Mutations in a nanobody modelled against a Paracoccaceae GIY-YIG nuclease family protein

The surface covered by the binder comprised a helix near the target's C terminus, the loop after it, and neighboring strands. The target was a GIY-YIG nuclease family protein from Paracoccaceae, and the binder a 113-residue nanobody. All structures and binding effects described here were predicted by computer, not measured experimentally.

Target sequence: MPETRRAMSAAYKTRKSDAGIYALRMGDALWVGSTPTLASIENRHGFTLRQGSHPNKALQQAWLAAGERFTFETLEHLDPDLSDLARARLLKERLAYWQEELDAPKV

Starting nanobody sequence: QVQLQESGGGLVQPGGSLRLSCAASGTVSLKYLMGWYRQAPGKERELVASITKKDRTNYAESVEGRFTISRDNVKNTLYLQMNSLKPEDTAMYYCRDLRTDSWGQGTQVTVSS

Computed backbone of the complex, before any changes:
Amino acid sequence: MPETRRAMSAAYKTRKSDAGIYALRMGDALWVGSTPTLASIENRHGFTLRQGSHPNKALQQAWLAAGERFTFETLEHLDPDLSDLARARLLKERLAYWQEELDAPKV
Amino acid sequence: QVQLQESGGGLVQPGGSLRLSCAASGTVSLKYLMGWYRQAPGKERELVASITKKDRTNYAESVEGRFTISRDNVKNTLYLQMNSLKPEDTAMYYCRDLRTDSWGQGTQVTVSS
Repeated sequence: MPETRRAMSAAYKTRKSDAGIYALRMGDALWVGSTPTLASIENRHGFTLRQGSHPNKALQQAWLAAGERFTFETLEHLDPDLSDLARARLLKERLAYWQEELDAPKV
Repeated sequence: QVQLQESGGGLVQPGGSLRLSCAASGTVSLKYLMGWYRQAPGKERELVASITKKDRTNYAESVEGRFTISRDNVKNTLYLQMNSLKPEDTAMYYCRDLRTDSWGQGTQVTVSS
């Protein structure tokens, strides 16, 4: 199960923009999300949260309660060579896997 | 506040064995995704082994076949059995609960002739 090993590695760093699963940590709370573009998703969340306009109201409130801060961690990179259909399917499957594994709500 | 405590490190000769333990207390539960990490001097911390909520295990290539991660949910204790130890396994070893981002203080493992 290489994706669990890679996701837990402190040395695993963003290498290029690609699809994957990530976590936002706000205080002691962990939230998981999926994205076709890991390189950009952290900044998009930061922007929408600072504007007060995040579509997930619970996440918006958690961010405020955590002092208007979050940390970001990539949990899993999907294969960059997947077809669009396979990528979309795997994003859904791997998000559900990580939500169950970490007992965490969806971003 | 440290809620995880590693133990079992020490000095051992190449080819030897050690068993590391990680005890949890308070609200930290070891039933979720847990990992052992290590950090050698001058190097980045790296994942060594992980165990999922459903007891599936993963290992770094450098330790596969030699190390075994396991968990005792009754004792709320995580283990790392390390066999066939090599000098390159020398490091400070840490346990981590990824869900809460809890870390222990670490236990030193030194493999030296």

Numbering ran sequentially along each chain, without an antibody scheme. Each variant was built on and compared with the current lead, the best design so far. Initially this was the starting nanobody, which had no reliable predicted binding position.

L33R, in the binder's CDR1, ranked worse. Neither the leucine nor the arginine form docked convincingly, so contacts could not explain the difference.

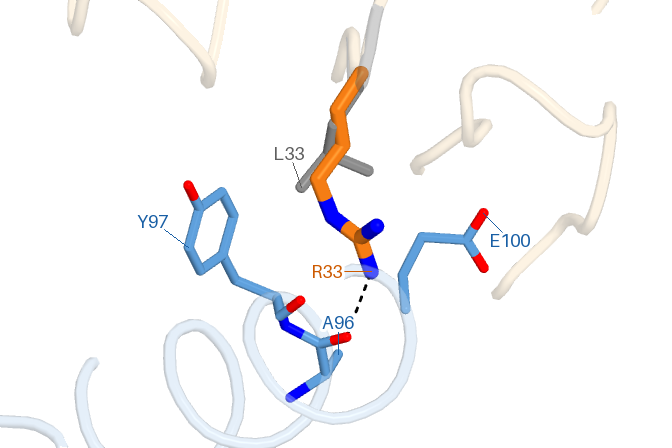
L33R near target A96, Y97 and E100, with the old binder laid onto the new pose (in close-ups, old side chain gray, new orange, target residues blue). Throughout, dashed lines are the polar contacts of just the one model drawn; the description keeps to bonds found in a majority of the models.

S50I, in CDR2, was also expected to hurt. A small polar side chain became a branched hydrophobic one, and the binder's placement remained uncertain.

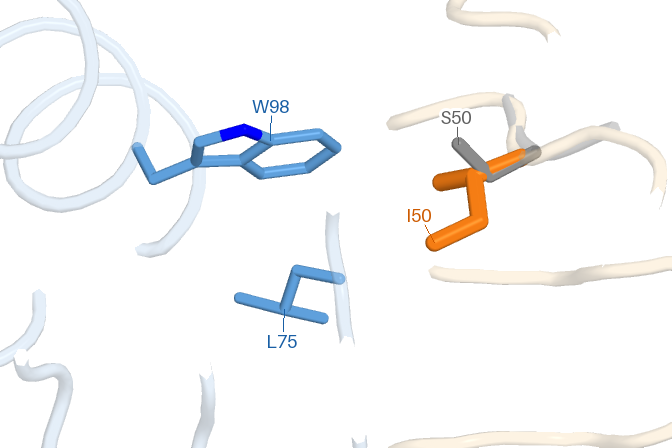
S50I near target L75 and W98, with the old binder laid onto the new pose.

S29T, in CDR1, was predicted to be neutral. The added methyl group left the complex poorly defined.

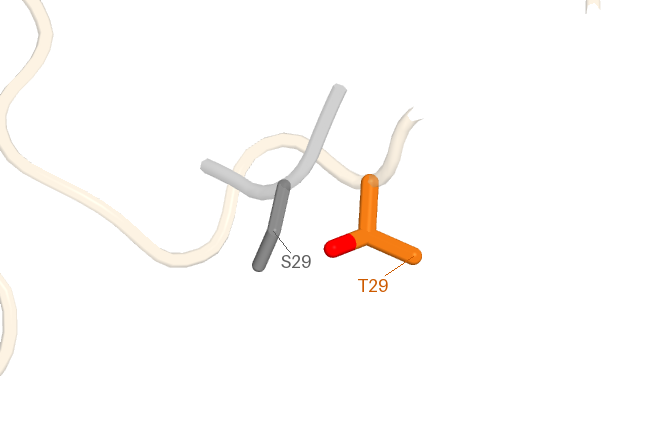
S29T, with no target residue close enough to be drawn.

Y32H, also in CDR1, ranked about the same as the starting design. Neither ring gave a dependable pose, and the lead stayed unchanged.

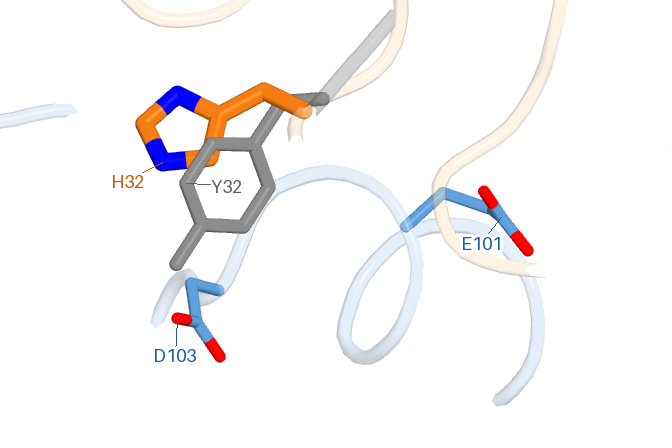
Y32H with target E101 and D103.

G35N, at the end of CDR1, was computed to be strongly favorable and became the current lead. The binder now had a credible pose, although its N35 made no consistent contact with the target. The benefit may have been indirect, perhaps because replacing flexible glycine steadied the nearby loops.

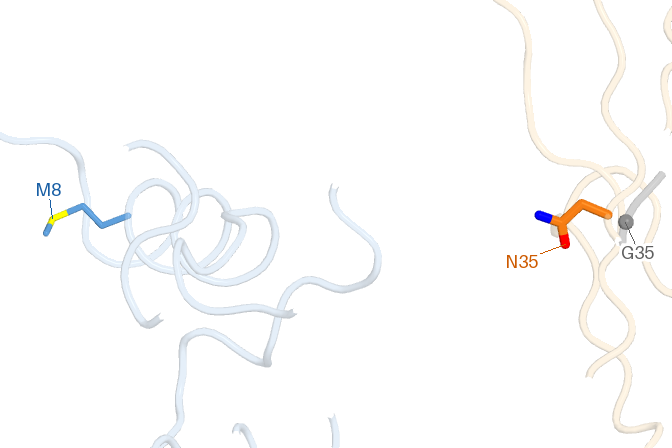
G35N with target M8.

T52L, in CDR2, was inferior by the score. Threonine had rested against target E101. Leucine touched both Y97 and E101 on the target helix, but binder L33 lost its contact with E101. Reaching another target residue apparently did not compensate for the change.

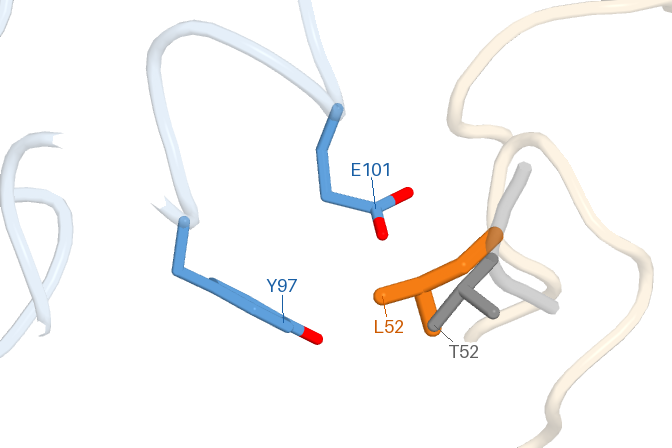
T52L with target Y97 and E101.

R96P, in CDR3, was predicted to be highly deleterious. The arginine had formed a salt bridge with E73 on a target strand, despite lying near the like-charged target R25. With proline, which lacks a charge and constrains the backbone, the pose became unreliable.

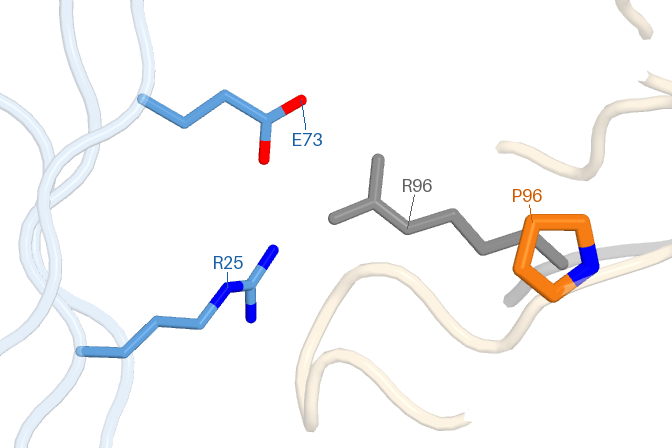
R96P with target R25 and E73, the variant laid onto the earlier design's pose.

R96S+D101S, both in CDR3, ranked worse. Binder S96 had no lasting target contact, and S101 only grazed target R25, against which the aspartate had packed. The lost salt bridge was a plausible cause, but the mutations' effects could not be separated.

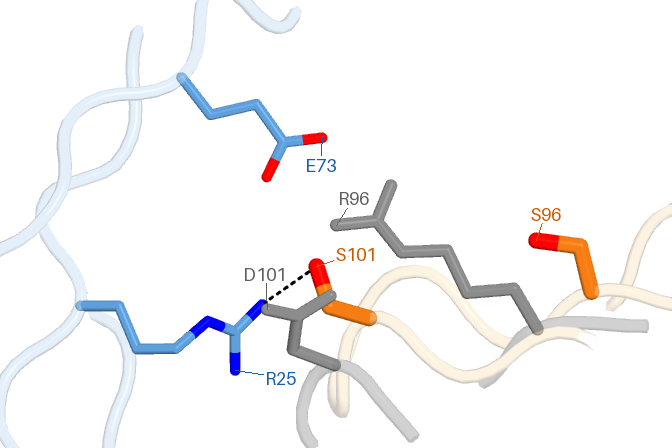
R96S+D101S with target R25 and E73.

R99Y+D101G, also in CDR3, was expected to hurt considerably. Binder R99 had hydrogen-bonded through its backbone to target R25 and had also bonded to the backbone of target L102, while binder D101 lay against R25. The variant had no trustworthy pose, and either mutation could have been responsible.

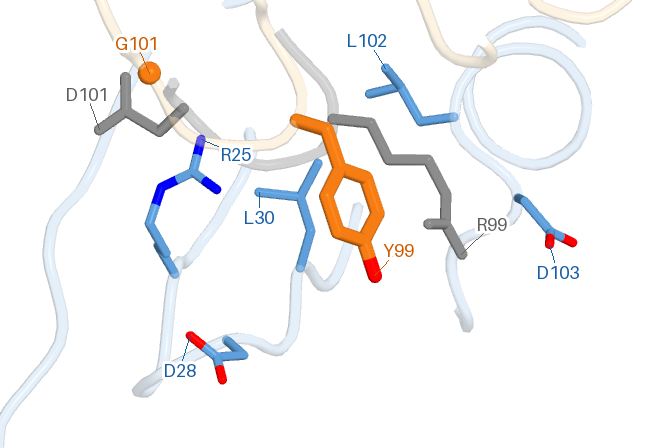
R99Y+D101G with target R25, D28, L30, L102 and D103.

S29T+D101N was superior by the score, and both mutations were carried forward. Binder position 29 made no persistent target contact in either form, while N101 packed against target R25 much as aspartate had. The amide preserved shape while removing a charge, but the contacts did not explain the gain. S29T had been neutral alone only in a binder without a defined pose, so the credit remained with the pair.

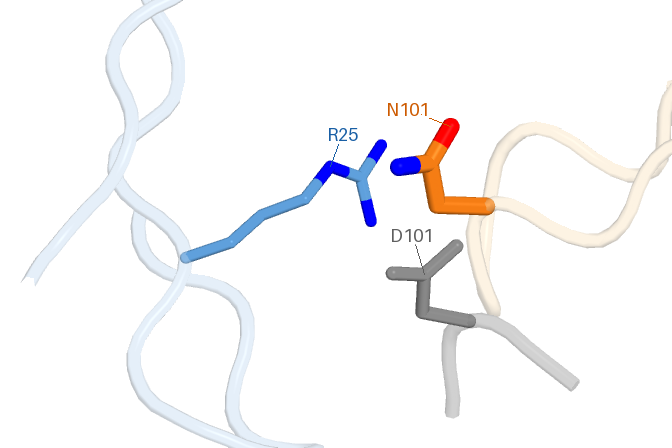
D101N with target R25.

R99K left the ranking essentially unchanged and was not retained. Lysine kept the hydrogen bonds to target R25 and L102 and added one to the backbone of target D103. It no longer packed against L102, but binder Y32 now did. Either long, positive side chain seemed to suit this end of the helix, where backbone carbonyls typically accept hydrogen bonds.

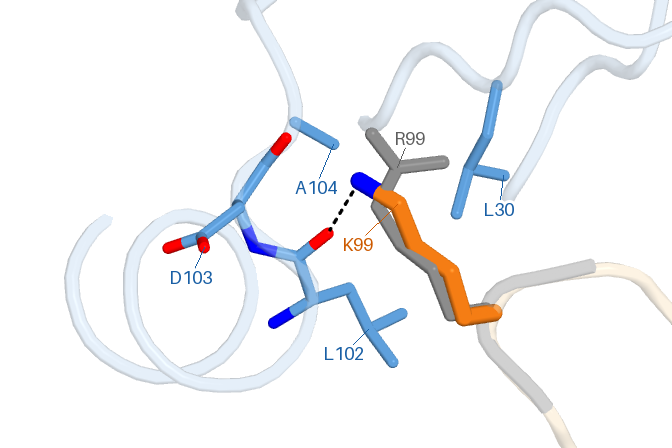
R99K with target L30, L102, D103 and A104.

R96D+R99W was computed to be very unfavorable. Binder D96 lost the salt bridge to target E73, W99 lay against target R25 and D28, and the pose shifted. Binder Y32 left target D103 for D28 and L30, binder K53 lost its hydrogen bond to the target E100 backbone, and binder T52 gained one to target E101. The new contacts apparently could not make up for removing both arginines.

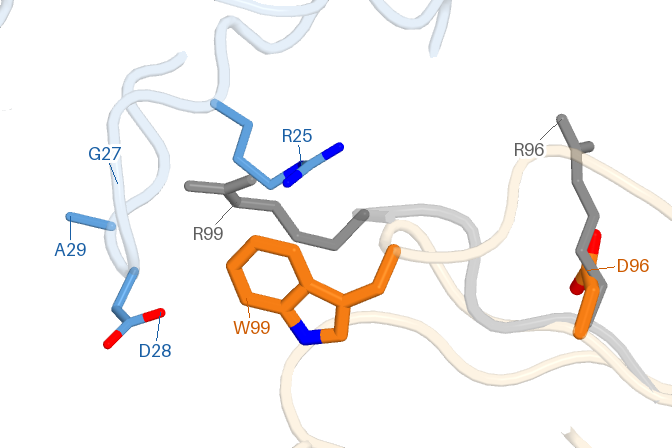
R96D+R99W with target R25, G27, D28 and A29, the old binder laid onto the new pose.

T52I ranked far worse. Threonine had packed against target E101, whereas the isoleucine variant could not be placed with confidence. Like leucine, isoleucine put a purely nonpolar group beside an acidic residue, a possible reason for both results.

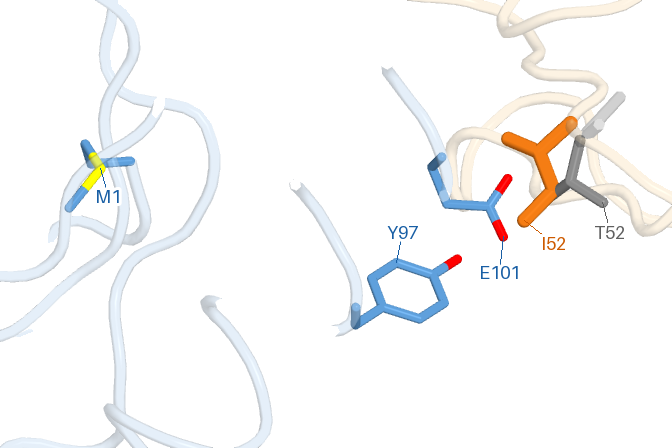
T52I with target M1, Y97 and E101.

R96A was predicted to be strongly deleterious. The salt bridge with target E73 was removed, and no reliable pose remained. This single truncation suggested that the arginine side chain itself mattered, beyond any backbone strain proline had imposed.

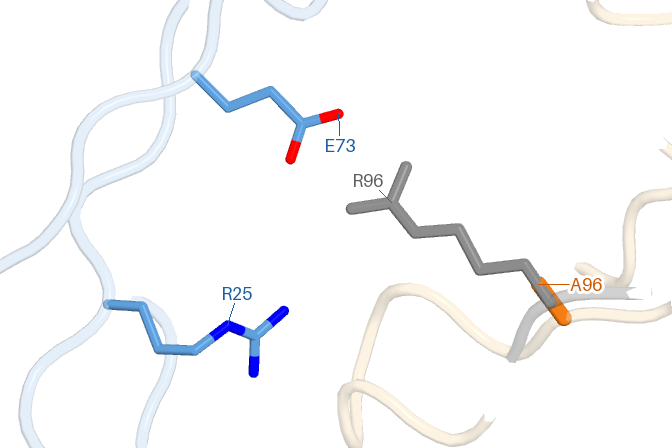
R96A with target R25 and E73.

R96Q was expected to hurt. Glutamine, long and polar but uncharged, held no stable target contact. Binder Y32 gained packing against target L102, but binder T52 and N101 lost theirs against target E101 and R25, respectively. Every replacement at position 96 had removed the positive charge and ranked lower, consistent with an anchoring role for the salt bridge.

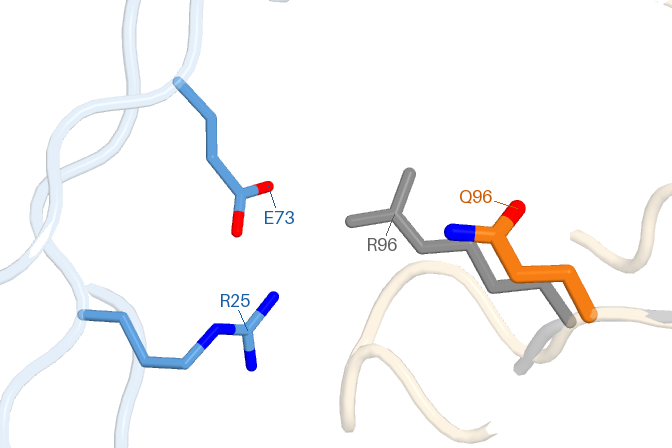
R96Q with target R25 and E73.

T52V was inferior by the score. Valine packed against target E101 just as threonine had, so the contacts offered no explanation. Because the two are nearly the same size, the result pointed to threonine's hydroxyl group rather than to bulk alone.

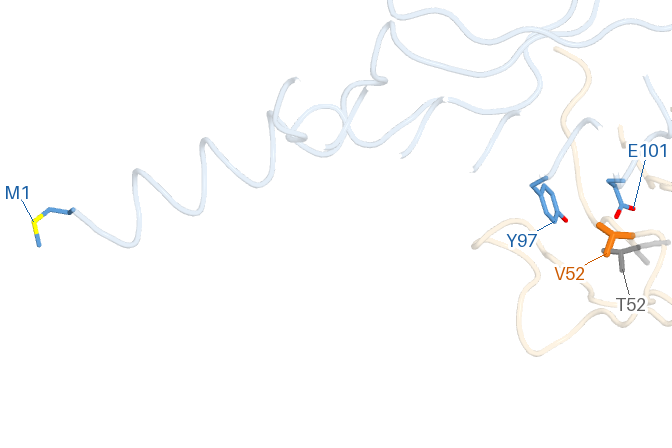
T52V with target M1, Y97 and E101.

L33R, applied to the current lead, ranked far better and was carried forward. Leucine had packed only against target W98. Arginine kept that contact, hydrogen-bonded to target Y97, and both packed against and formed a salt bridge with target E101. Binder Y32 gained contact with target L102, while binder T52 lost its packing on E101 and binder K53 its salt bridge with target D103.

Arginine probably suited this aromatic and acidic helix face because its hydrocarbon stem can lie against a ring while its charged tip reaches a carboxylate. The same mutation had ranked worse in the starting design, suggesting that the benefit required an established pose.

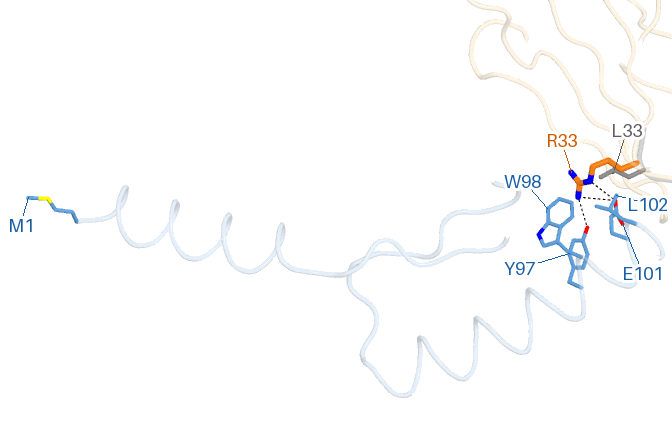
L33R with target M1, Y97, W98, E101 and L102.

T52V, made alongside binder R33, was computed to be markedly unfavorable. Threonine and valine both only brushed target Y97 and E101, so direct contacts did not account for the drop. The hydroxyl may have supported the CDR2 loop or suited its polar surroundings, an inference compatible with all the nonpolar replacements tried.

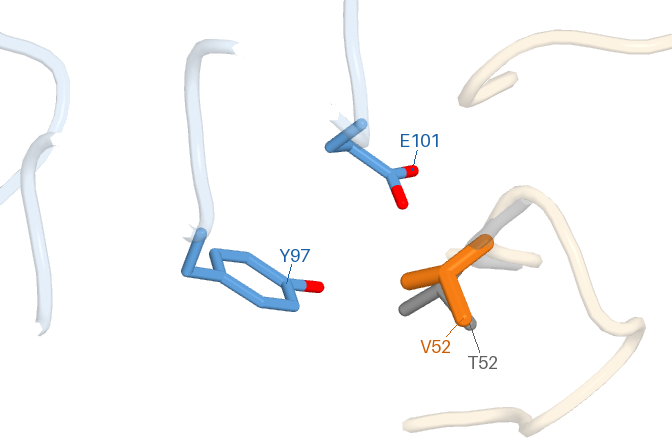
T52V with target Y97 and E101.

The best design overall was S29T+L33R+G35N+D101N. It ranked far better than the start and had a confidently predicted interface.

Final nanobody sequence: QVQLQESGGGLVQPGGSLRLSCAASGTVTLKYRMNWYRQAPGKERELVASITKKDRTNYAESVEGRFTISRDNVKNTLYLQMNSLKPEDTAMYYCRDLRTNSWGQGTQVTVSS

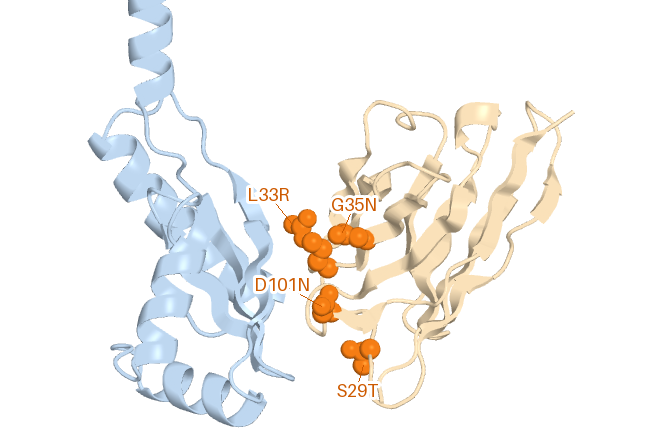
The whole final complex, with the target pale blue, the binder pale orange, and side chains that differ from the start as orange spheres.

The predictions favored a binder that offered long, positive side chains to the target's acidic groups. On the helix, binder R33 engaged target Y97, W98 and E101, while binder K53 formed a salt bridge with target E100 and packed against E101. On the strands, binder R96 paired with target E73. At the helix end, binder Y32 and L98 packed against target L102, and Y32 hydrogen-bonded to target D103. Binder position 99 bonded to the target backbone there and accepted arginine or lysine. Target R25 was held by the backbones of binder L98 and R99 and by packing from binder N101.

The predictions also favored asparagine over glycine at binder position 35 and polar threonine at 52, although neither made a substantial final contact. They disfavored nonpolar side chains at 52, loss of the positive charge at 96, and the paired mutations that placed an aromatic residue at 99.